Client: The target is a sugar phosphate isomerase/epimerase from Megasphaera, possibly just one domain of it: MKRLFLSSKLMWSAPLQDMAQVVQDNQLAGIEVWAQHFFYHQYDKAAYREYASKFQIETFVHSCSWDLNLASLNEEIRQASVQEFVASLRLAKELGAAEVTVHPGHMTMPFHRSWFLLKTGTLAWYSSLLPCGLI

The starting design is an 87-residue minibinder: DEEIEVDIEIKIYLKNLGEDLEEIVEDIVELTKELNFLVRLAIKSDDEDDEEEVKVPKPGKGNIRTFVRVKREDGKIRITAIAEIFV

Structure prediction before any mutation:
Amino acid sequence: MKRLFLSSKLMWSAPLQDMAQVVQDNQLAGIEVWAQHFFYHQYDKAAYREYASKFQIETFVHSCSWDLNLASLNEEIRQASVQEFVASLRLAKELGAAEVTVHPGHMTMPFHRSWFLLKTGTLAWYSSLLPCGLI
Amino acid sequence: DEEIEVDIEIKIYLKNLGEDLEEIVEDIVELTKELNFLVRLAIKSDDEDDEEEVKVPKPGKGNIRTFVRVKREDGKIRITAIAEIFV
């Protein structure tokens, strides 16, 4: 029997109790908590844990990802992205989540072969691509 | 000239996540670099669709598994990279 989870962002405007009720009414296994959703409403972590214990709700966390990029070449955006990732991990620990999903981002340079320019921490990778006709 | 779409995802399984998050954050930052490197290698490839699991030595604890898929469709490359980290 497949276990189904409520993606919390689908109920963006709902209080925690309504999400917990949907889980119960539909016999779902739990909630995939979107960290940016949780932070936006400043939901009470203790209240969440109470609902999860009472209704036996399994918790996954989706790390903050909107407008963020752990691979950003813009250092301010990368640093903000790391900070939001850390906050998402702390949330996951405090909610008792079984796993965290991260969309870390990708290098924002064009991936077209003729414009591909490497700026990474891997010198061997950069050297290996130059002989292949990258500009 | 091919159009490229990239989807990168990391799943972290939290059985034993401690109070100190510094090590897992460093692992994710490094894994992000490695996944971007693998994507760049896949962009260079002219071969048909590939699907492979790559085990990457993790800096720290546990085991990291990486799955990369490349699909080529009429001037478009779609690259999906998924990594799993067991803490």

Where do they meet?

Consultant: The binder's first strand pairs with the target's Ala98 to Val102 stretch and continues past His103, Pro104 and His106. Its first helix covers the target's Phe85, Val86 and Leu89 and reaches Met107. All structures and effects here come from computation, not measurement.

Client: What happens with binder leucine 14 to tyrosine?

Consultant: It is predicted to destabilize the complex greatly. Leu14 makes a backbone hydrogen bond with target Ala98 and nestles against Ala98, Glu99 and Val100. The variant has no reliable pose, but a long aromatic side chain may crowd the strand pairing.

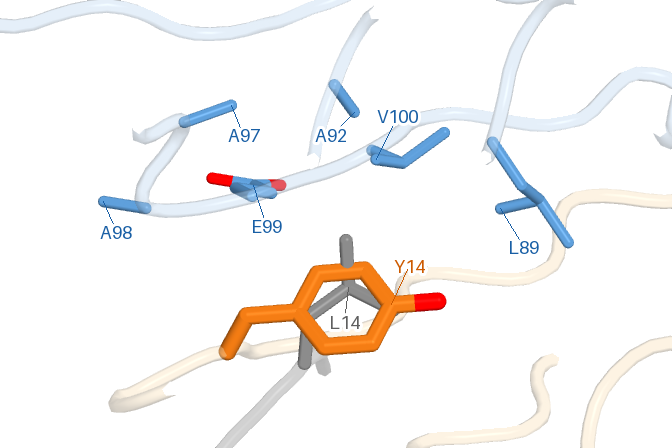
Leucine 14 to tyrosine near target Ala98, Glu99 and Val100, with the old side chain gray, the new one orange and target residues blue. Here and below, any dashes link polar atoms that lie close in one sampled model; the description keeps to bonds found in a majority of the models.

Client: And binder lysine 11 to leucine, with lysine 44 to leucine?

Consultant: The pair is predicted to be harmful, leaving the placement uncertain. Lys11 forms a salt bridge with target Glu99, which leucine cannot do, while Lys44 has no lasting target contact. Losing the bridge might matter, but the two effects cannot be separated.

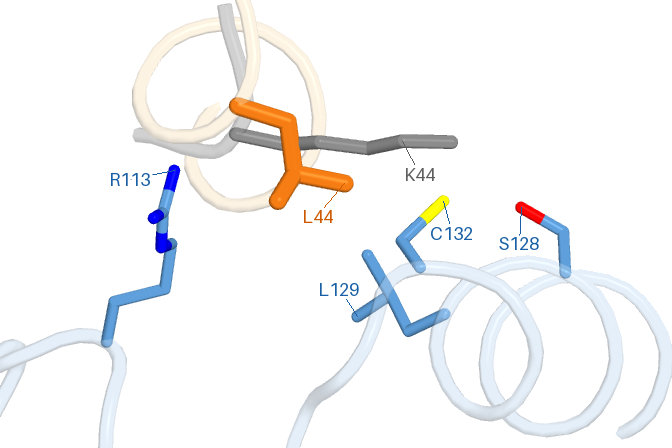
Lysine 44 to leucine, laid onto the earlier pose, near target Arg113, Ser128, Leu129 and Cys132.

Client: What about binder glutamate 9 to serine plus leucine 17 to asparagine?

Consultant: Strong destabilization is predicted, with no dependable pose. Glu9 lies against target Thr101 and His103, and loop residue Leu17 grazes target Leu89 and Lys93. Serine has less reach and asparagine is more polar, so either could be responsible.

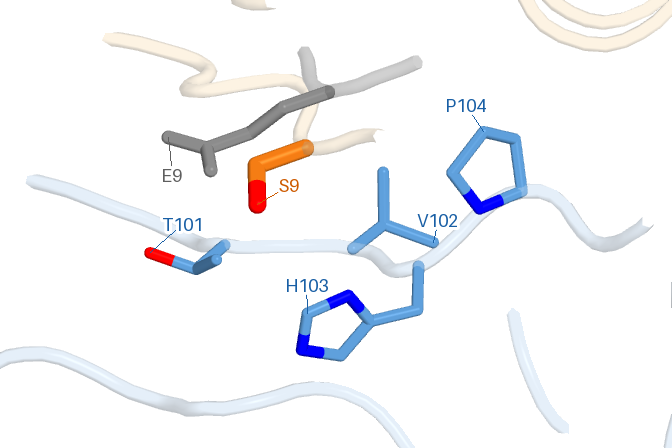
Glutamate 9 to serine beside target Thr101, Val102, His103 and Pro104.

Client: How does binder glutamate 2 to arginine fare with isoleucine 12 to phenylalanine?

Consultant: That design is predicted to be very harmful, and its position is unresolved. Glu2 has no regular target contact here. Ile12 sits against target Phe85 and Val102 and bonds to the Val100 backbone. A ring may not fit there, though the charge reversal could also contribute.

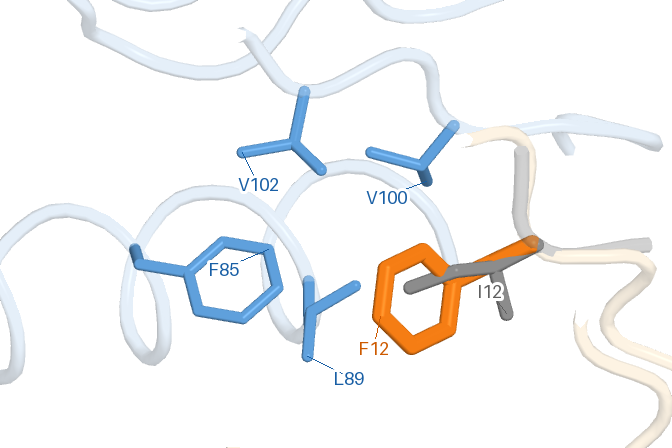
Isoleucine 12 to phenylalanine among target Phe85, Leu89, Val100 and Val102.

Client: What does binder arginine 40 to valine do?

Consultant: The replacement is predicted to destabilize the complex, and no convincing pose emerges. Arg40, on the helix, only brushes target Met107, so its contacts explain little. Valine's lower preference for helices is one possibility.

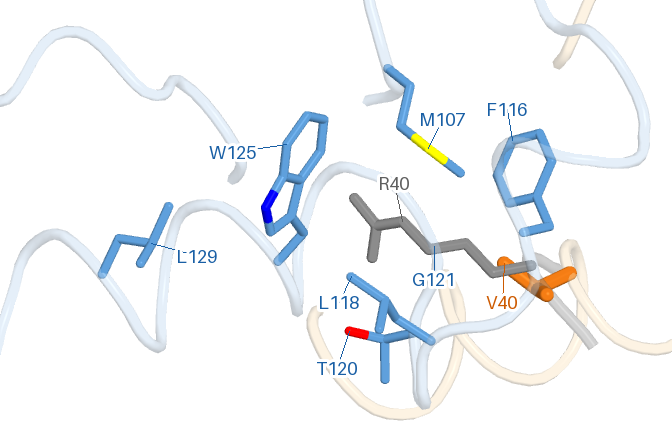
Arginine 40 to valine near target Met107, Phe116, Leu118 and Trp125.

Client: Suppose binder isoleucine 12 to tyrosine comes with phenylalanine 37 to tyrosine.

Consultant: The prediction is severe destabilization, without a trustworthy pose. Tyr12 would bring a ring and a hydroxyl to the nonpolar patch at target Phe85 and Val102. Both aromatic replacements at 12 suggest limited room, although neither occurs alone, and this design also alters Phe37, which rests on target Trp125.

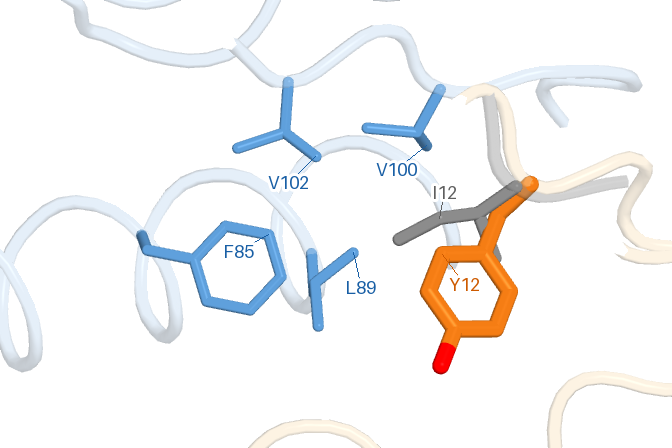
Isoleucine 12 to tyrosine among target Phe85, Leu89, Val100 and Val102.

Client: And binder threonine 32 to leucine?

Consultant: On its own, it is predicted to be highly harmful. Thr32 tucks between target Leu70, Ala71 and Pro104. The variant cannot be placed reliably, but the likely reading is that this recess is too tight for leucine, however well its hydrophobicity suits the neighbors.

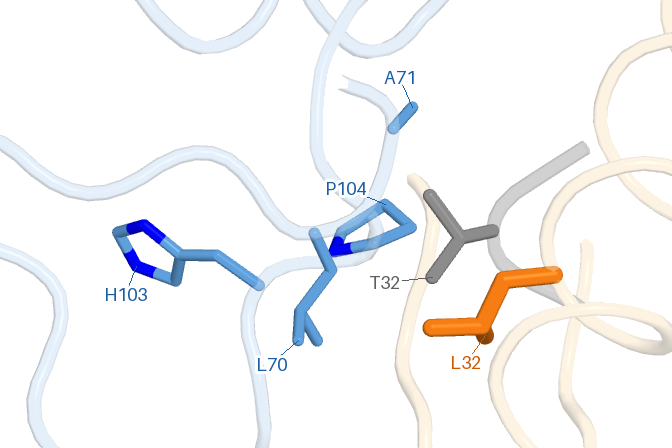
Threonine 32 to leucine beside target Leu70, Ala71, His103 and Pro104.

Client: What about binder leucine 21 to asparagine?

Consultant: A less stable complex is predicted, with an uncertain pose. Leu21 meets target Leu89 in a hydrophobic contact between helices. A polar amide is probably a poor partner for that surface.

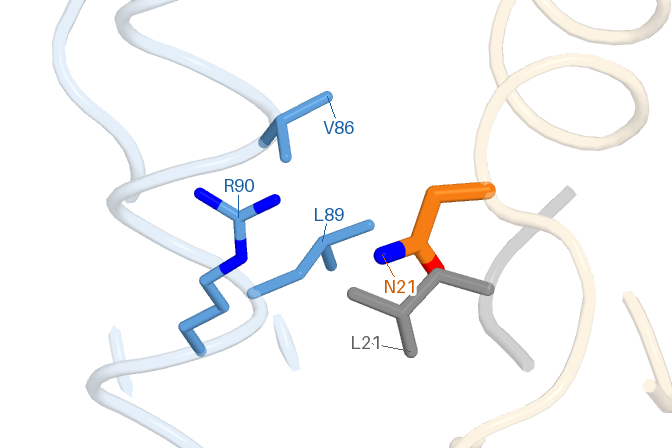
Leucine 21 to asparagine facing target Val86, Leu89 and Arg90.

Client: How about binder lysine 33 to alanine and phenylalanine 37 to glutamate?

Consultant: Together they are predicted to stabilize the complex, making this the best design so far. Position 33 has no persistent target contact either way. Position 37 gives up target Trp125 and just reaches Lys119. Elsewhere, binder Glu2 gains a salt bridge with target Arg113, and binder Arg40 leans on target Leu117 and bonds to its backbone. Those gains may explain the result, but neither replacement can be credited alone.

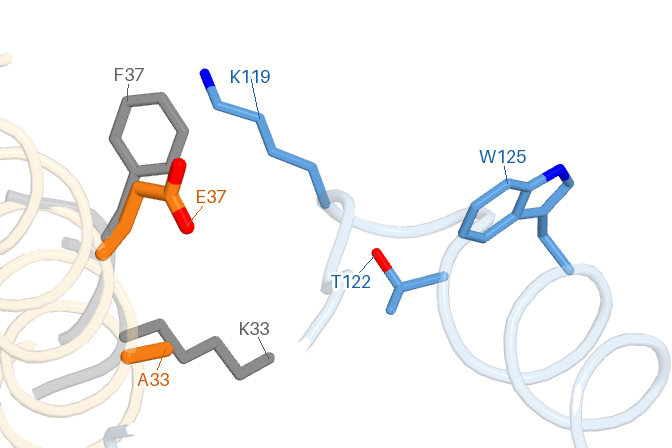
Phenylalanine 37 to glutamate and lysine 33 to alanine, with target Lys119, Thr122 and Trp125.

Client: Keeping both, what does binder leucine 14 to isoleucine do?

Consultant: It is predicted to be helpful and joins the best design so far. Ile14 retains the backbone bond and packing with target Ala98 but leaves Val100. Binder Ile24 now meets target Leu89, binder Arg40 loses target Leu117, and binder Arg72 moves away from the like-charged target Arg113. Isoleucine favors strands and is more compact than tyrosine, which may suit this position.

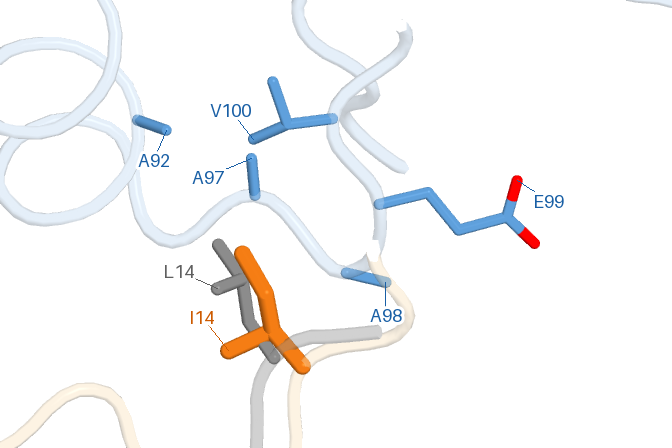
Leucine 14 to isoleucine near target Ala97, Ala98, Glu99 and Val100.

Client: On that background, what about binder asparagine 36 to phenylalanine?

Consultant: This is predicted to destabilize the complex substantially. Asn36 lies against target His106 and hydrogen-bonds to the Met107 backbone. Phe36 touches both, plus Ala71, but cannot make that bond. Binder Val6 and Ile8 lose target His106, binder Glu9 loses its bond to target His103, and binder Arg72 nears target Arg113 again. The ring seems to disturb more than it adds.

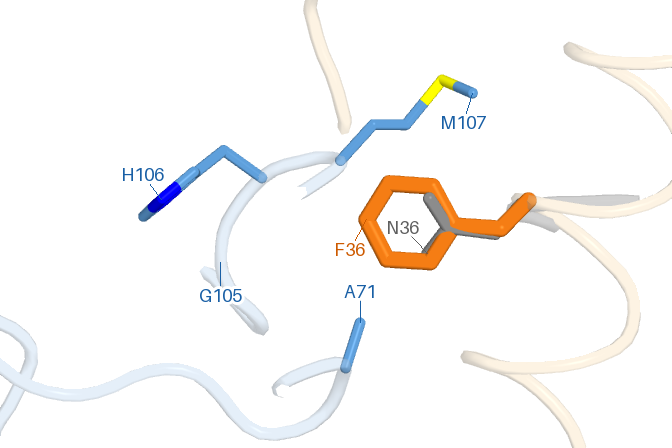
Asparagine 36 to phenylalanine, with the old binder laid onto the new pose, near target Ala71, His106 and Met107.

Client: And binder valine 29 to glutamine together with asparagine 36 to phenylalanine?

Consultant: The combination is predicted to be harmful relative to the best design so far, though less so than Phe36 alone. Position 29 stays peripheral, skimming target Arg78 and Val82 instead of Val82 and Leu129. The bond to target Met107 again disappears, binder Val6 and Ile8 leave target His106, and binder Val25 leaves target Val86. Why the penalty is milder is unclear.

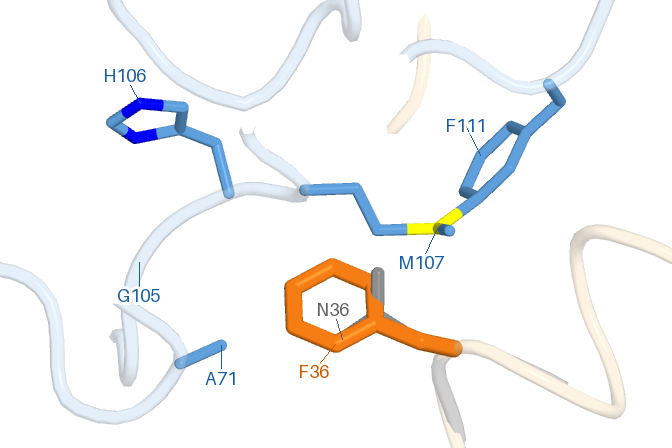
Asparagine 36 to phenylalanine, with the old binder overlaid on the new pose, beside target Ala71, His106, Met107 and Phe111.

Client: What follows from binder lysine 11 to glutamate?

Consultant: Destabilization is predicted. In the best design so far, Lys11 only grazes target Glu99, Val100 and Thr101. Glu11 instead hydrogen-bonds to target His103, and the binder shifts. Its Ile12 now pairs with target Val102, while its Ile8 loses target Pro104 and its Glu9 loses Thr101. The strand appears to slide out of register, perhaps repelled by target Glu99.

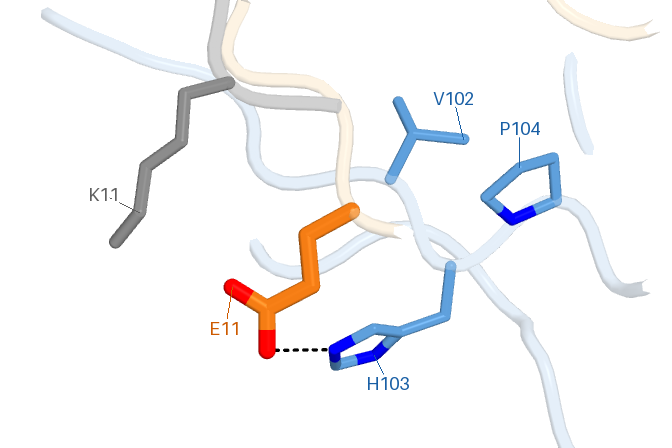
Lysine 11 to glutamate, with the old binder laid onto the new pose, near target Val102, His103 and Pro104.

Client: What about binder isoleucine 28 to valine with valine 39 to alanine?

Consultant: These are predicted to be helpful, and both enter the best design so far. Val28 keeps the contact with target Phe85, while Ala39 drops a faint one with target Phe111. Binder Val6 loses target His106, and binder Arg72 approaches target Arg113, so the contacts offer no clear explanation. Smaller side chains might let the helix settle, but their separate contributions are unknown.

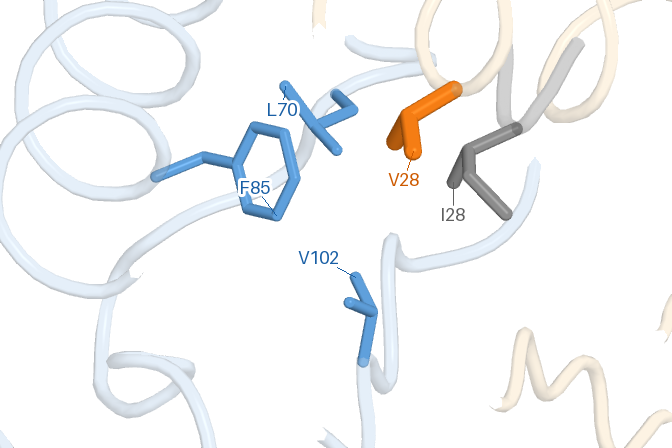
Isoleucine 28 to valine beside target Leu70, Phe85 and Val102.

Client: From there, what does binder tyrosine 13 to lysine do?

Consultant: It is predicted to destabilize the complex. Tyr13 rests against target Glu99, and Lys13 adds a salt bridge to that contact. However, the binder moves: its Ile12 pairs with target Val102, and its Ile4, Ile8 and Glu9 lose target Phe111, Pro104 and Thr101, respectively. An attractive charge pair apparently cannot make up for a displaced strand.

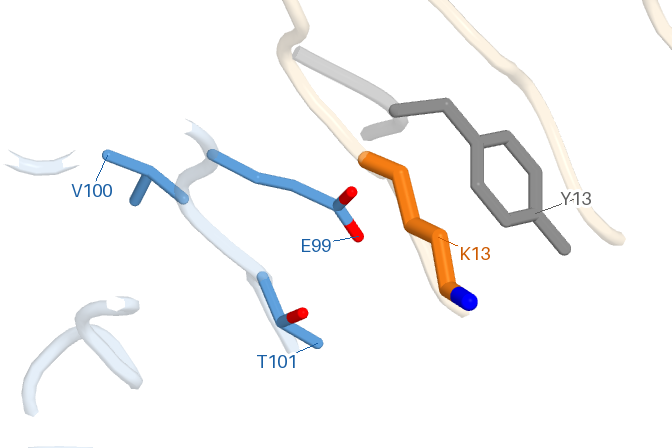
Tyrosine 13 to lysine, with the old binder laid onto the new pose, near target Glu99, Val100 and Thr101.

Client: How does binder asparagine 36 to phenylalanine fare in the current background?

Consultant: Here too it is predicted to be harmful. The ring touches target Ala71, Gly105, His106 and Met107, but the hydrogen bond to Met107 is gone. Binder Ile8 loses target His106, and binder Leu17 loses its backbone bond to target Lys93. Broader packing seems a poor substitute for the small amide.

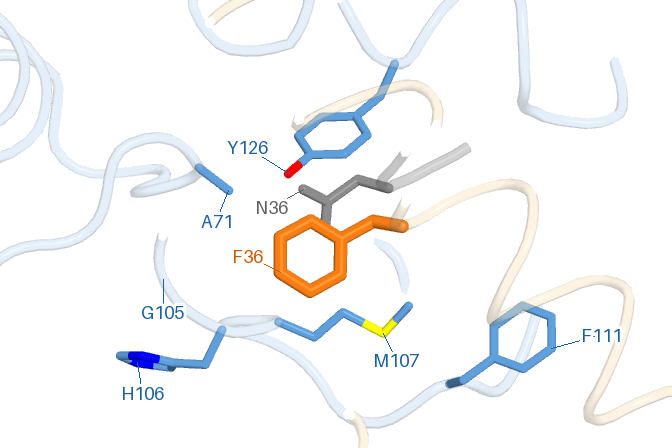
Asparagine 36 to phenylalanine among target Ala71, Gly105, His106 and Met107.

Client: And binder tyrosine 13 to lysine combined with asparagine 36 to phenylalanine?

Consultant: A large loss of stability is predicted. Lys13 touches target Glu99 without a salt bridge, and Phe36 lacks the bond to target Met107. The binder shifts, pairing its Ile12 with target Val102, while its Glu2, Ile4 and Ile8 lose target Arg113, Phe111 and Pro104, respectively. The two penalties appear to compound.

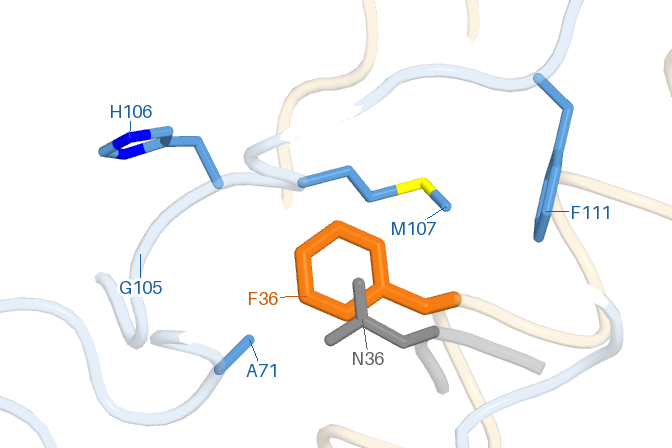
Asparagine 36 to phenylalanine near target Ala71, Gly105, His106, Met107 and Phe111.

Client: Which design is best overall?

Consultant: The one carrying lysine 33 to alanine, phenylalanine 37 to glutamate, leucine 14 to isoleucine, isoleucine 28 to valine and valine 39 to alanine. Its complex is predicted to be far more stable than the starting one, with a confidently modelled interface.

Its sequence is: DEEIEVDIEIKIYIKNLGEDLEEIVEDVVELTAELNELARLAIKSDDEDDEEEVKVPKPGKGNIRTFVRVKREDGKIRITAIAEIFV

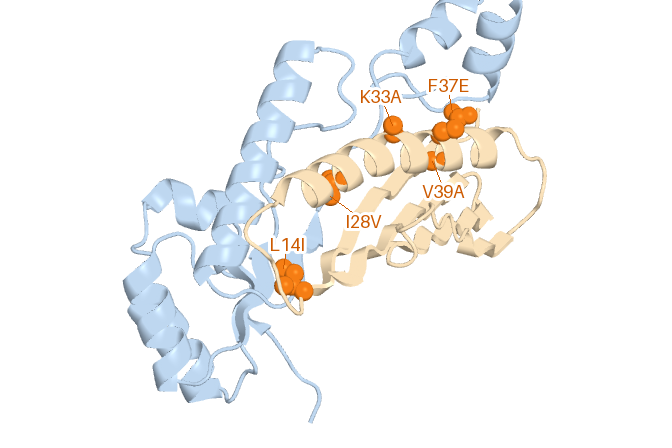
The whole final complex, with the target pale blue, the binder pale orange and side chains that differ from the start as orange spheres.

Client: What does this target want from a binder?

Consultant: The predictions favor a strand held in register, with binder Ile10, Ile12 and Ile14 bonded to the backbones of target Val102, Val100 and Ala98. Branched aliphatic side chains suit those positions. Binder Glu9 belongs beside target His103, and binder Tyr13 against target Glu99.

On the binder's helix, they favor hydrophobic Leu21, Ile24, Val25 and Val28 over the target's Phe85, Val86 and Leu89. Position 32 suits a small residue such as threonine, and Asn36 supplies the hydrogen bond to target Met107. Binder Arg40 is worth keeping, ending up against target Phe111 and Phe116. At the edges, binder Glu2 and Glu19 form salt bridges with target Arg113 and Lys93, respectively.

The predictions disfavor aromatic rings at binder positions 14 and 36, and probably 12, along with leucine at 32 and asparagine at 21. They also disfavor glutamate at 11 and lysine at 13, whose new polar contacts come with a displaced strand.